# Substitutions in a nanobody against a Thermaceae response regulator receiver protein

The target is a response regulator receiver protein from Thermaceae.

Target sequence: MVDATSPPILVVSPSPTLKAQLELLVEELGLRWVSFSQAQEGLEFLKEHTPAAIILDEGLNPDAFAIAGRLKMIKRLRDVPLVLLVSEQNERTTITAEVSRVDHLLPKPIDRRRLKSLLRSLAHPRSENPLVD

Starting nanobody, numbered sequentially along the chain: QVQLVESGGGVVQAGGSLRLSCAASGSTSNIYLMAWYRQAPGNVRRLVAAIDAGDGTTNYEDSVRGRFTISRDNAENTVSLQMNSLKPEDTAIYYCNVRFNSYYGEPGSSSWGQGTQVTVSS

Modelled complex:
């Protein structure tokens, strides 16, 4: 379990209810979060901070895939896990995610179990070890 | 720090109404979202309704849309949930939640009420 002084999970989504859902999942894992509704706010945060992971919503303006690609070009951020949430997970979004170097592509509506498991593995990158919550 | 005090829960017949209220006290600046969640036995806590503290935009779970109304006062210290046409499946513990904006360099946070039981009998 990551303690309260660990870097937070960055969440950027124009949807207040999706942000709240993601924040709740992060809180359930004992992790901290920083969230913004606009891409520019997230980019400003990233100029000064290295989060433990980044979660982007496809609904961001401008294009969330383009944002992901730009972040991966920055040396400090290149290895920060990046999750992009999409309305449809299909061949087009899969190819776009590969080109943009998105680490994890997940569909909406969010599968709580799948996302929680992913975030847990990002906080504990060793061999899988089930946690009792 | 923020304290949330919930009221308005209880037992009601199907088809009836209840109004939940949540009074926030303490440092209430920077609230970005005020919401009601519910948790039925054996289930996870799920969003029922939310209201954006900035522009007042509301969002509802599909099963309550048209029956429940979330509102807040202009001082943004109280959020309410008007629940009409109640059904037995609305039976749950209802929780008030407020979420605070992140600042650059500072993680965001949320606060929860203690929960209030709503029981709808057939």
């Amino acid at each position: 379990m990551v303690d309260a002084t660990s870097p937070p999970i960055l969440v950027v989504s124009p949807s207040p209810t999706l942000k709240a859902q993601l924040e709740l999942l992060v809180e359930e894992l004992g992790l901290r979060w920083v969230s913004f509704s606009q891409a520019q706010e997230g980019l400003e945060f990233l100029k000064e901070h290295t989060p433990a992971a980044i979660i982007l919503d496809e609904g961001l303006n401008p294009d969330a895939f383009a944002i992901a690609g730009r972040l991966k070009m920055i040396k400090r951020l290149r290895d920060v896990p990046l999750v992009l949430l999409v309305s449809e997970q299909n061949e087009r979004t899969t190819i776009t995610a590969e080109v943009s170097r998105v680490d994890h592509l997940l569909p909406k509506p969010i599968d709580r179990r799948r996302l929680k498991s992913l975030l847990r593995s990002l906080a504990h990158p060793r061999s899988e070890n089930p946690l009792v919550d | 720090q923020v304290q949330l005090v919930e009221s308005g829960g209880g037992v009601v017949q199907a088809g009836g109404s209840l109004r939940l209220s949540c009074a926030a006290s303490g440092s209430t600046s920077n609230i970005y979202l005020m919401a009601w969640y519910r948790q039925a036995p054996g289930n996870v806590r799920r969003l029922v309704a939310a209201i954006d503290a900035g522009d007042g935009t509301t969002n509802y779970e599909d099963s309550v849309r048209g029956r429940f109304t979330i509102s807040r006062d202009n001082a943004e210290n109280t959020v309410s949930l008007q629940m009409n046409s109640l059904k037995p499946e609305d039976t749950a513990i209802y929780y008030c939640n407020v979420r605070f904006n992140s600042y650059y360099g500072e993680p965001g946070s949320s606060s929860w009420g203690q929960g209030t039981q709503v029981t709808v009998s057939s």

Every structure and change in binding described here is a computational prediction, with nothing measured at the bench.

## R99→K

The binder's R99, in CDR3, lies against target A20 and E23 and forms salt bridges with E23 and E27. The binder bearing R99→K is predicted to engage the target more tightly than the starting nanobody does, and becomes the working design.

K99 loses the salt bridges but touches target A20, E23 and W33. Binder Y32 also reaches W33, and binder L33 and Y37 gain contacts with A20, while S102 lets go of the target's V34–F36 strand. The smaller side chain may let its neighbours settle closer.

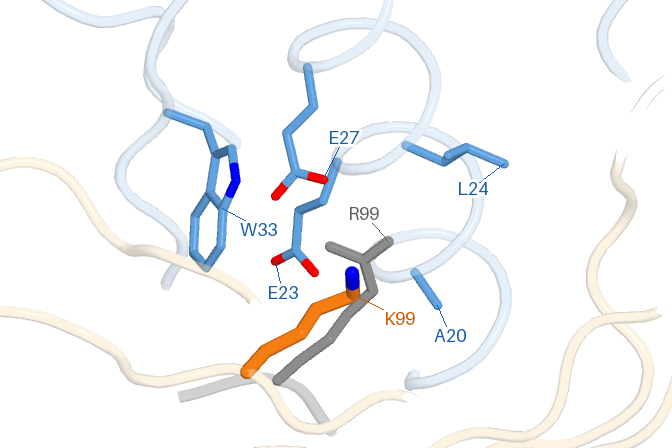
R99→K near target A20, E23, E27 and W33, with the old side chain gray, the new one orange and target residues blue. Dashes in these pictures mark polar contacts in a single prediction; the discussion ignores those that don't recur across predictions.

## Y32→W

In CDR1, Y32 touches target K19, E23 and W33 and hydrogen-bonds to E23. The predicted consequence of Y32→W is greatly weakened binding, so tyrosine stays.

No reliable binding pose emerges. Tryptophan is bulkier and lacks the hydroxyl, so it probably cannot reproduce tyrosine's fit against E23.

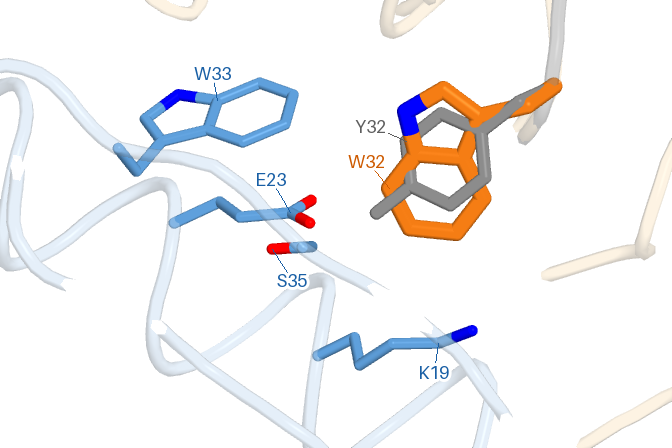
Y32→W overlaid on the earlier pose, with target K19, E23, W33 and S35.

## N101→D

N101 in CDR3 hydrogen-bonds to the backbone of target S35. If N101→D is tested, it is expected to come out far behind the working design.

The variant cannot be placed with confidence. Aspartate keeps the shape but adds a charge and removes the side-chain donor, which may be what the target backbone needs.

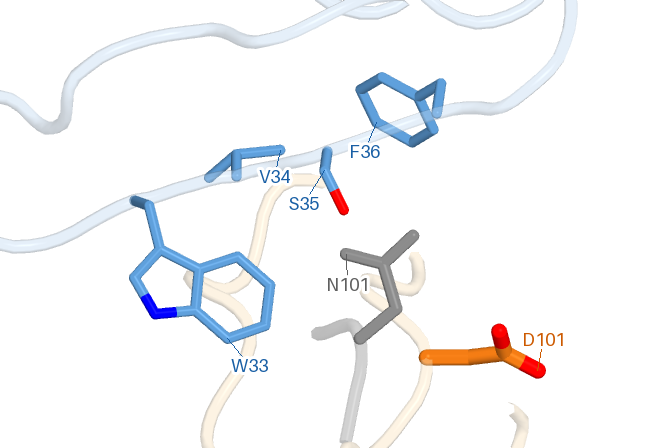
N101→D beside target W33, V34, S35 and F36.

## L33→K

The binder's L33, in CDR1, rests on target P16 and A20. With L33→K, the modelled complex is likely much looser than with the working design.

Its geometry is uncertain, but burying a charge against this nonpolar patch of helix would plausibly be costly.

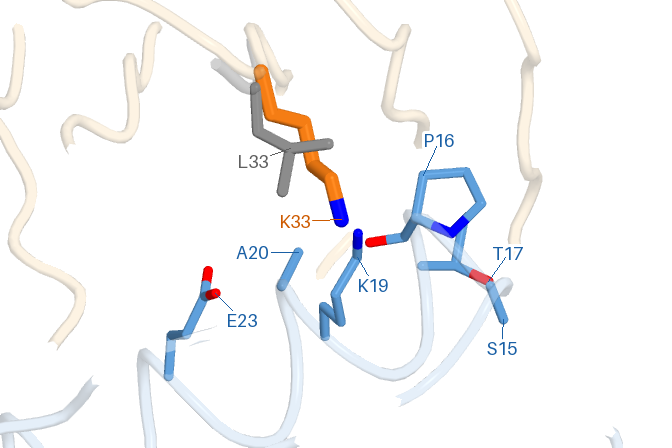
L33→K overlaid on the earlier pose, with target P16, T17, K19 and A20.

## N59→H

N59 in CDR2 touches target T17 and hydrogen-bonds to it. The binder bearing N59→H is predicted to hold the target far less tightly than the working design does.

There is no dependable pose to inspect. The larger ring may be unable to place a hydrogen-bonding atom where the amide does.

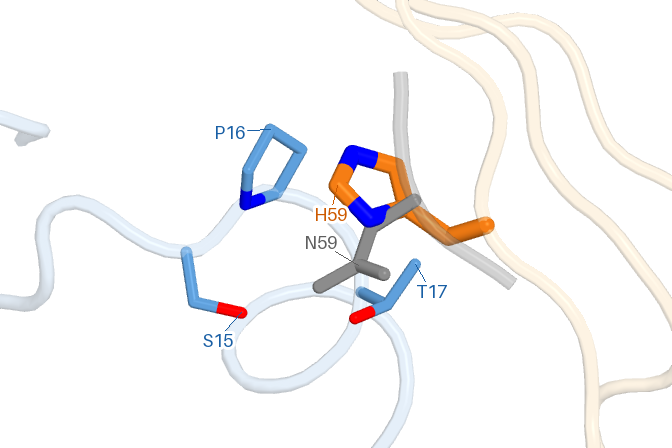
N59→H near target S15, P16 and T17.

## G108→L

G108 in CDR3 makes a backbone-to-backbone hydrogen bond with target W33. The computed consequence of G108→L is a large loss of binding.

The nanobody finds no convincing position. Leucine's bulk may crowd the target strand and keep the two backbones apart.

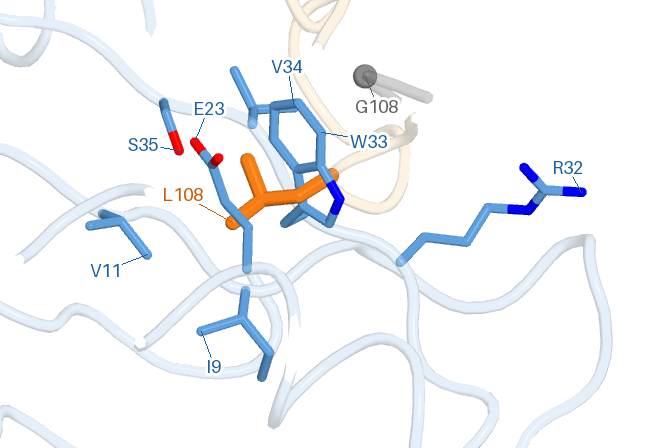
G108→L overlaid on the earlier pose, with target R32, W33, V34 and S35.

## N101→S

Serine now replaces the binder asparagine that bonds to the target's S35 backbone. In a test, N101→S would be expected to trail the working design by a wide margin.

The pose is unresolved. Serine is neutral, so charge alone seems an incomplete explanation at this position; its hydroxyl may simply fall short.

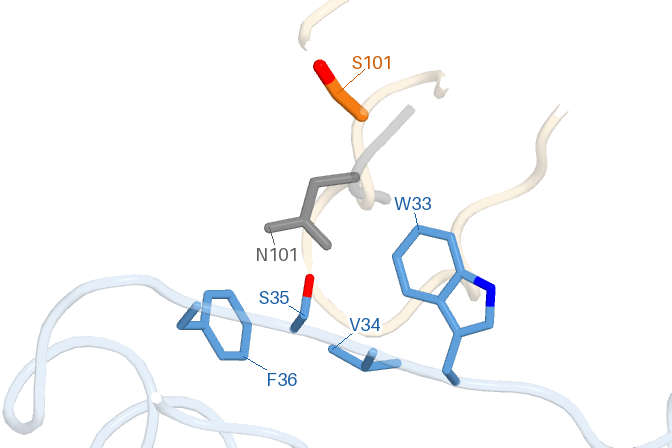
N101→S beside target W33, V34, S35 and F36.

## F100→T

F100 in CDR3 only grazes target W33. The complex carrying F100→T is predicted to be much looser than the working design's.

T100 also grazes W33. Binder K99 gains a salt bridge to target E27, and binder Y37 loses its packing against A20. These small shifts do not explain so large a drop; perhaps the phenyl ring supports the loop's own shape.

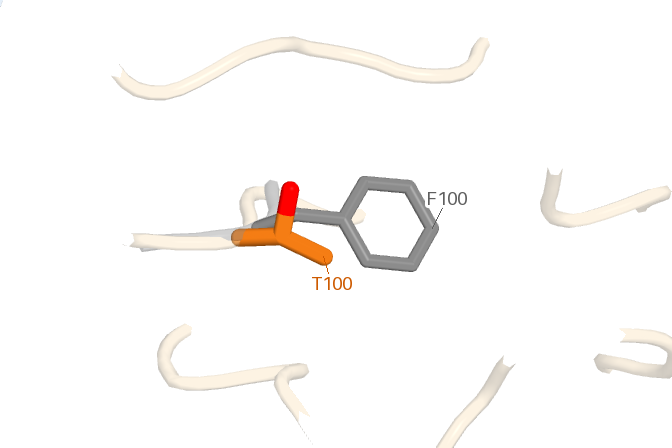
F100→T, with no target residue close enough to be drawn.

## N101→T

This variant puts threonine in place of N101, the CDR3 partner of the target's S35 backbone. The binder bearing N101→T is predicted to grip far less tightly than the working design.

Again no trustworthy pose appears. Aspartate, serine and threonine together suggest a need for the amide's particular reach and bonding pattern.

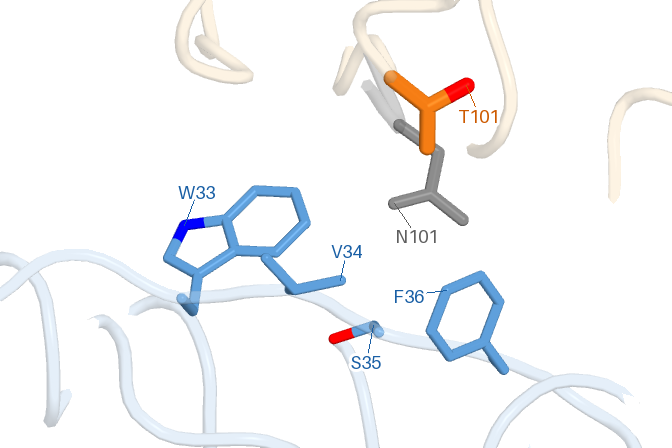
N101→T overlaid on the earlier pose, with target W33, V34, S35 and F36.

## F100→S

Serine replaces binder F100, which has only marginal contact with target W33. The predicted result of F100→S is sharply weakened binding.

This time the placement itself is uncertain. Both small polar replacements fit the idea that the ring helps organise CDR3.

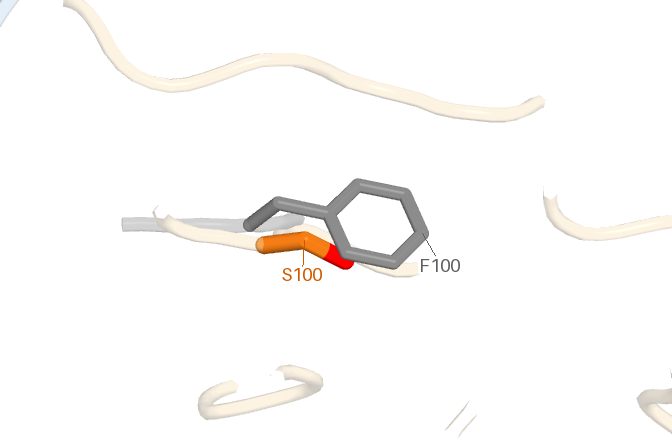
F100→S, with no target residue within drawing range.

## T57→S

T57 in CDR2 sits against target P16. If tested, T57→S is expected to finish behind the working design.

S57 only brushes P16. Binder Y37 loses its packing on target A20, while target T17 loses its contact with binder A50 and its hydrogen bond to N59. Threonine's methyl group probably helps seat CDR2 against the proline ring.

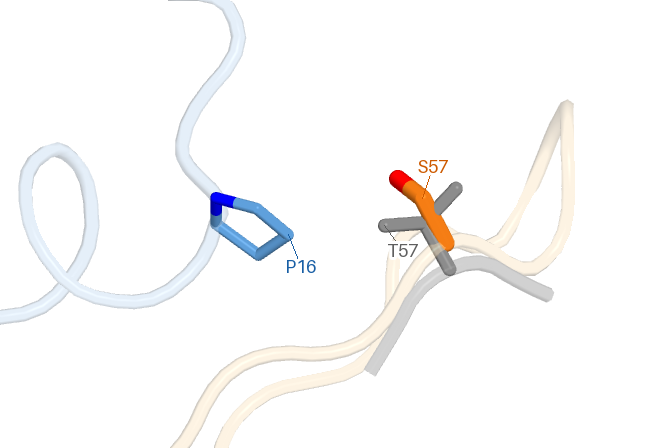
T57→S next to target P16.

## G108→S

Serine replaces binder G108, whose backbone pairs with that of target W33. The modelled complex with G108→S is likely tighter, and this substitution joins R99→K in the working design.

S108 keeps the backbone bond, rests against W33 and adds a hydrogen bond to the target's S35 backbone. Binder Y32 trades packing on W33 for a hydrogen bond and touches S35, binder L33 reaches target K19, and K99 leaves A20 and W33. Serine seems small enough to fit where leucine does not, while offering the strand a polar partner.

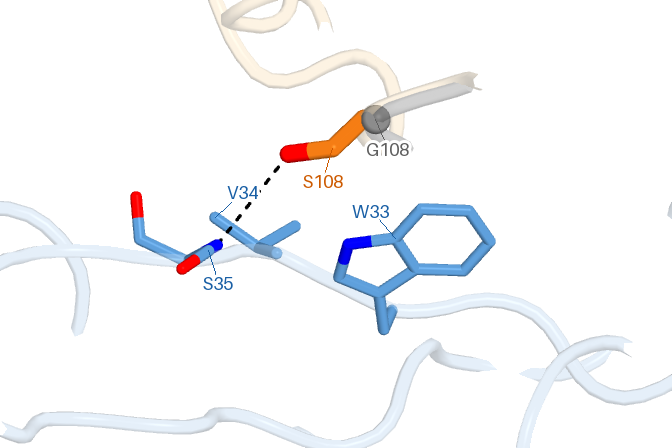
G108→S beside target W33, V34 and S35.

## D52→E

D52 in CDR2 hydrogen-bonds to S37 in a target loop. The binder bearing D52→E is predicted to engage much less tightly than the working design does.

No reliable arrangement is found. Since the charge is unchanged, the extra methylene is the likely problem, perhaps pushing the carboxylate past its partner.

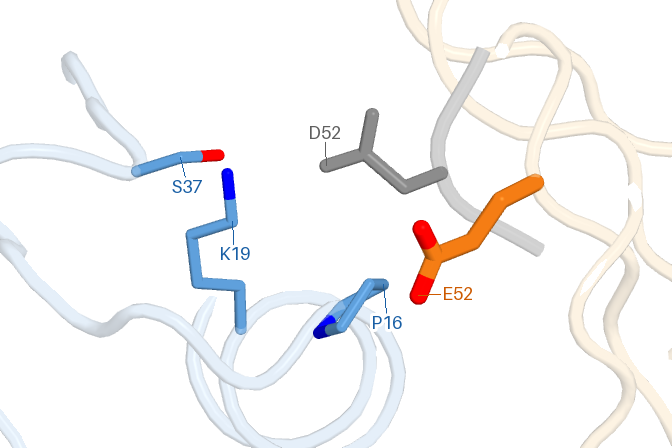
D52→E near target P16, K19 and S37.

## S110→K

S110 in CDR3 hydrogen-bonds to target E27. The computed effect of S110→K is severely weakened binding.

Lysine could in principle pair with glutamate, but the variant has no credible pose. The space may suit only a short side chain.

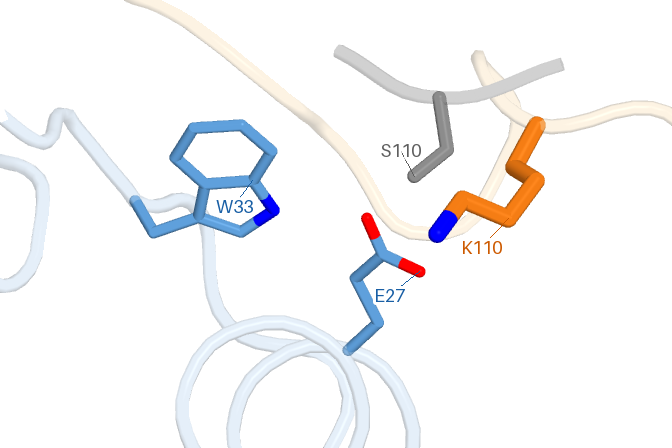
S110→K near target E27 and W33.

## P107→D

P107 in CDR3 leans on R32 in the target strand. Put to a test, P107→D is expected to fall far behind the working design.

The binding geometry is uncertain, despite the opposite charges. This position may depend on nonpolar contact with the arginine, or on proline's restraint of the loop.

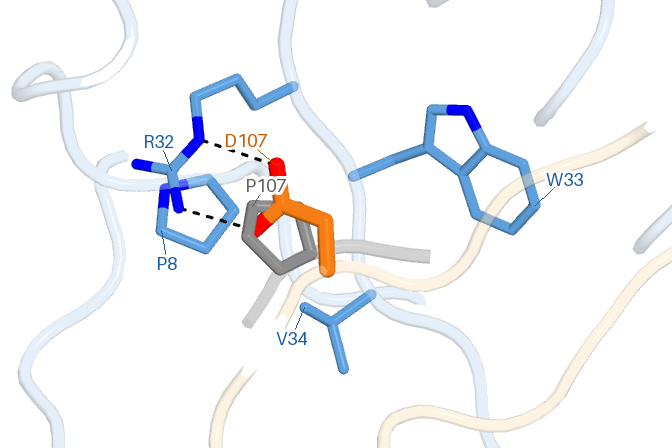
P107→D near target P8, R32, W33 and V34.

## P107→V

Valine replaces the same binder proline next to target R32. The complex bearing P107→V is predicted to be tighter than the working design's, so the substitution is carried forward.

V107 still lies against R32, and binder N59 loses its hydrogen bond to target T17, so the contacts do not explain the gain. Set beside aspartate, the result suggests that nonpolar character matters more than the proline ring.

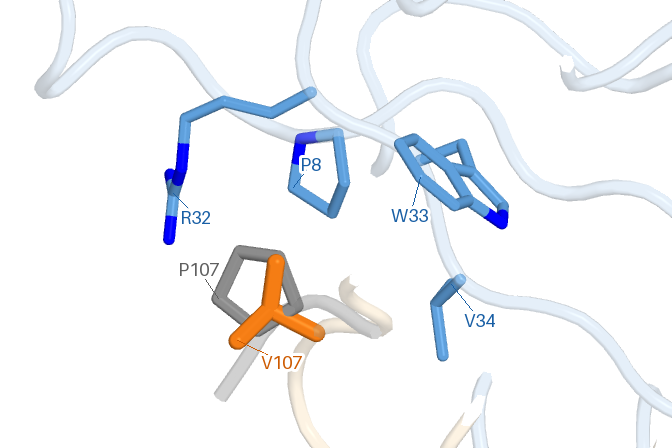
P107→V near target P8, R32, W33 and V34.

## S108→D

Binder S108 touches target W33 and hydrogen-bonds to the backbones of W33 and S35. With S108→D, the binder is predicted to hold on far less tightly than the working design, so serine stays.

The variant cannot be positioned reliably. Aspartate is larger and lacks serine's hydroxyl donor, and its charge may sit poorly beside backbone carbonyls.

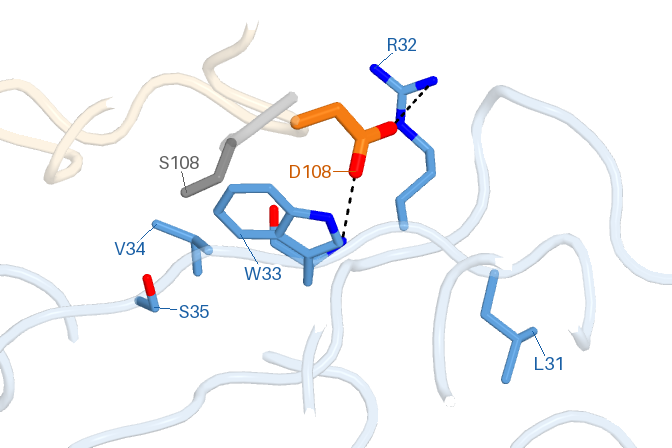
S108→D beside target R32, W33, V34 and S35.

## The final design and what the target wants

The best design combines R99→K, P107→V and G108→S. It is predicted to bind far better than the starting nanobody, with a confidently modelled interface.

Final sequence: QVQLVESGGGVVQAGGSLRLSCAASGSTSNIYLMAWYRQAPGNVRRLVAAIDAGDGTTNYEDSVRGRFTISRDNAENTVSLQMNSLKPEDTAIYYCNVKFNSYYGEVSSSSWGQGTQVTVSS

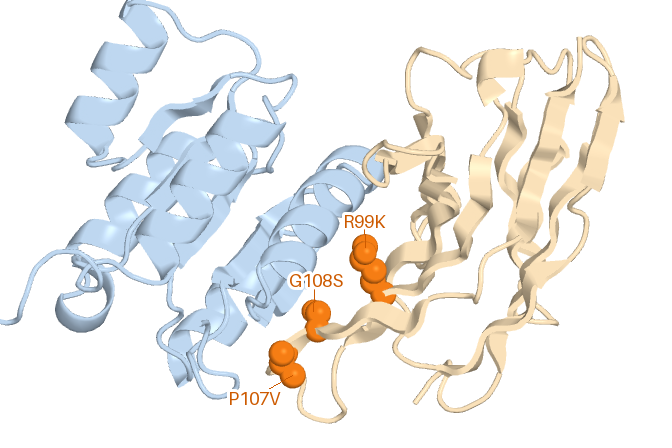
The whole final complex, with the target pale blue, the binder pale orange and side chains that differ from the start as orange spheres.

Along the target's P16–E27 helical face, the predictions favor close packing and well-placed hydrogen bonds. On the binder, that means tyrosine at 32, nonpolar leucine at 33, threonine at 57, asparagine at 59 and serine at 110, with lysine preferred to arginine at 99. Framework Y37, L47 and W112 also cover this helix, though no variant probes them.

Along the target's R32–S35 strand, they favor a compact nonpolar residue at binder 107 and a small hydrogen-bond donor at 108, with the short aspartate at 52 meeting nearby target S37. Binder F100 and N101 are best kept: neither is among the final design's main contacts, but every replacement tried is predicted to be very costly.

The predictions argue against extra bulk at binder 32, 52 and 59, against anything much larger than serine at 108, and against trimming T57. They also discourage adding charge just because an opposite charge is nearby, since every newly introduced charge, at 33, 101, 107, 108 or 110, sharply lowers predicted binding.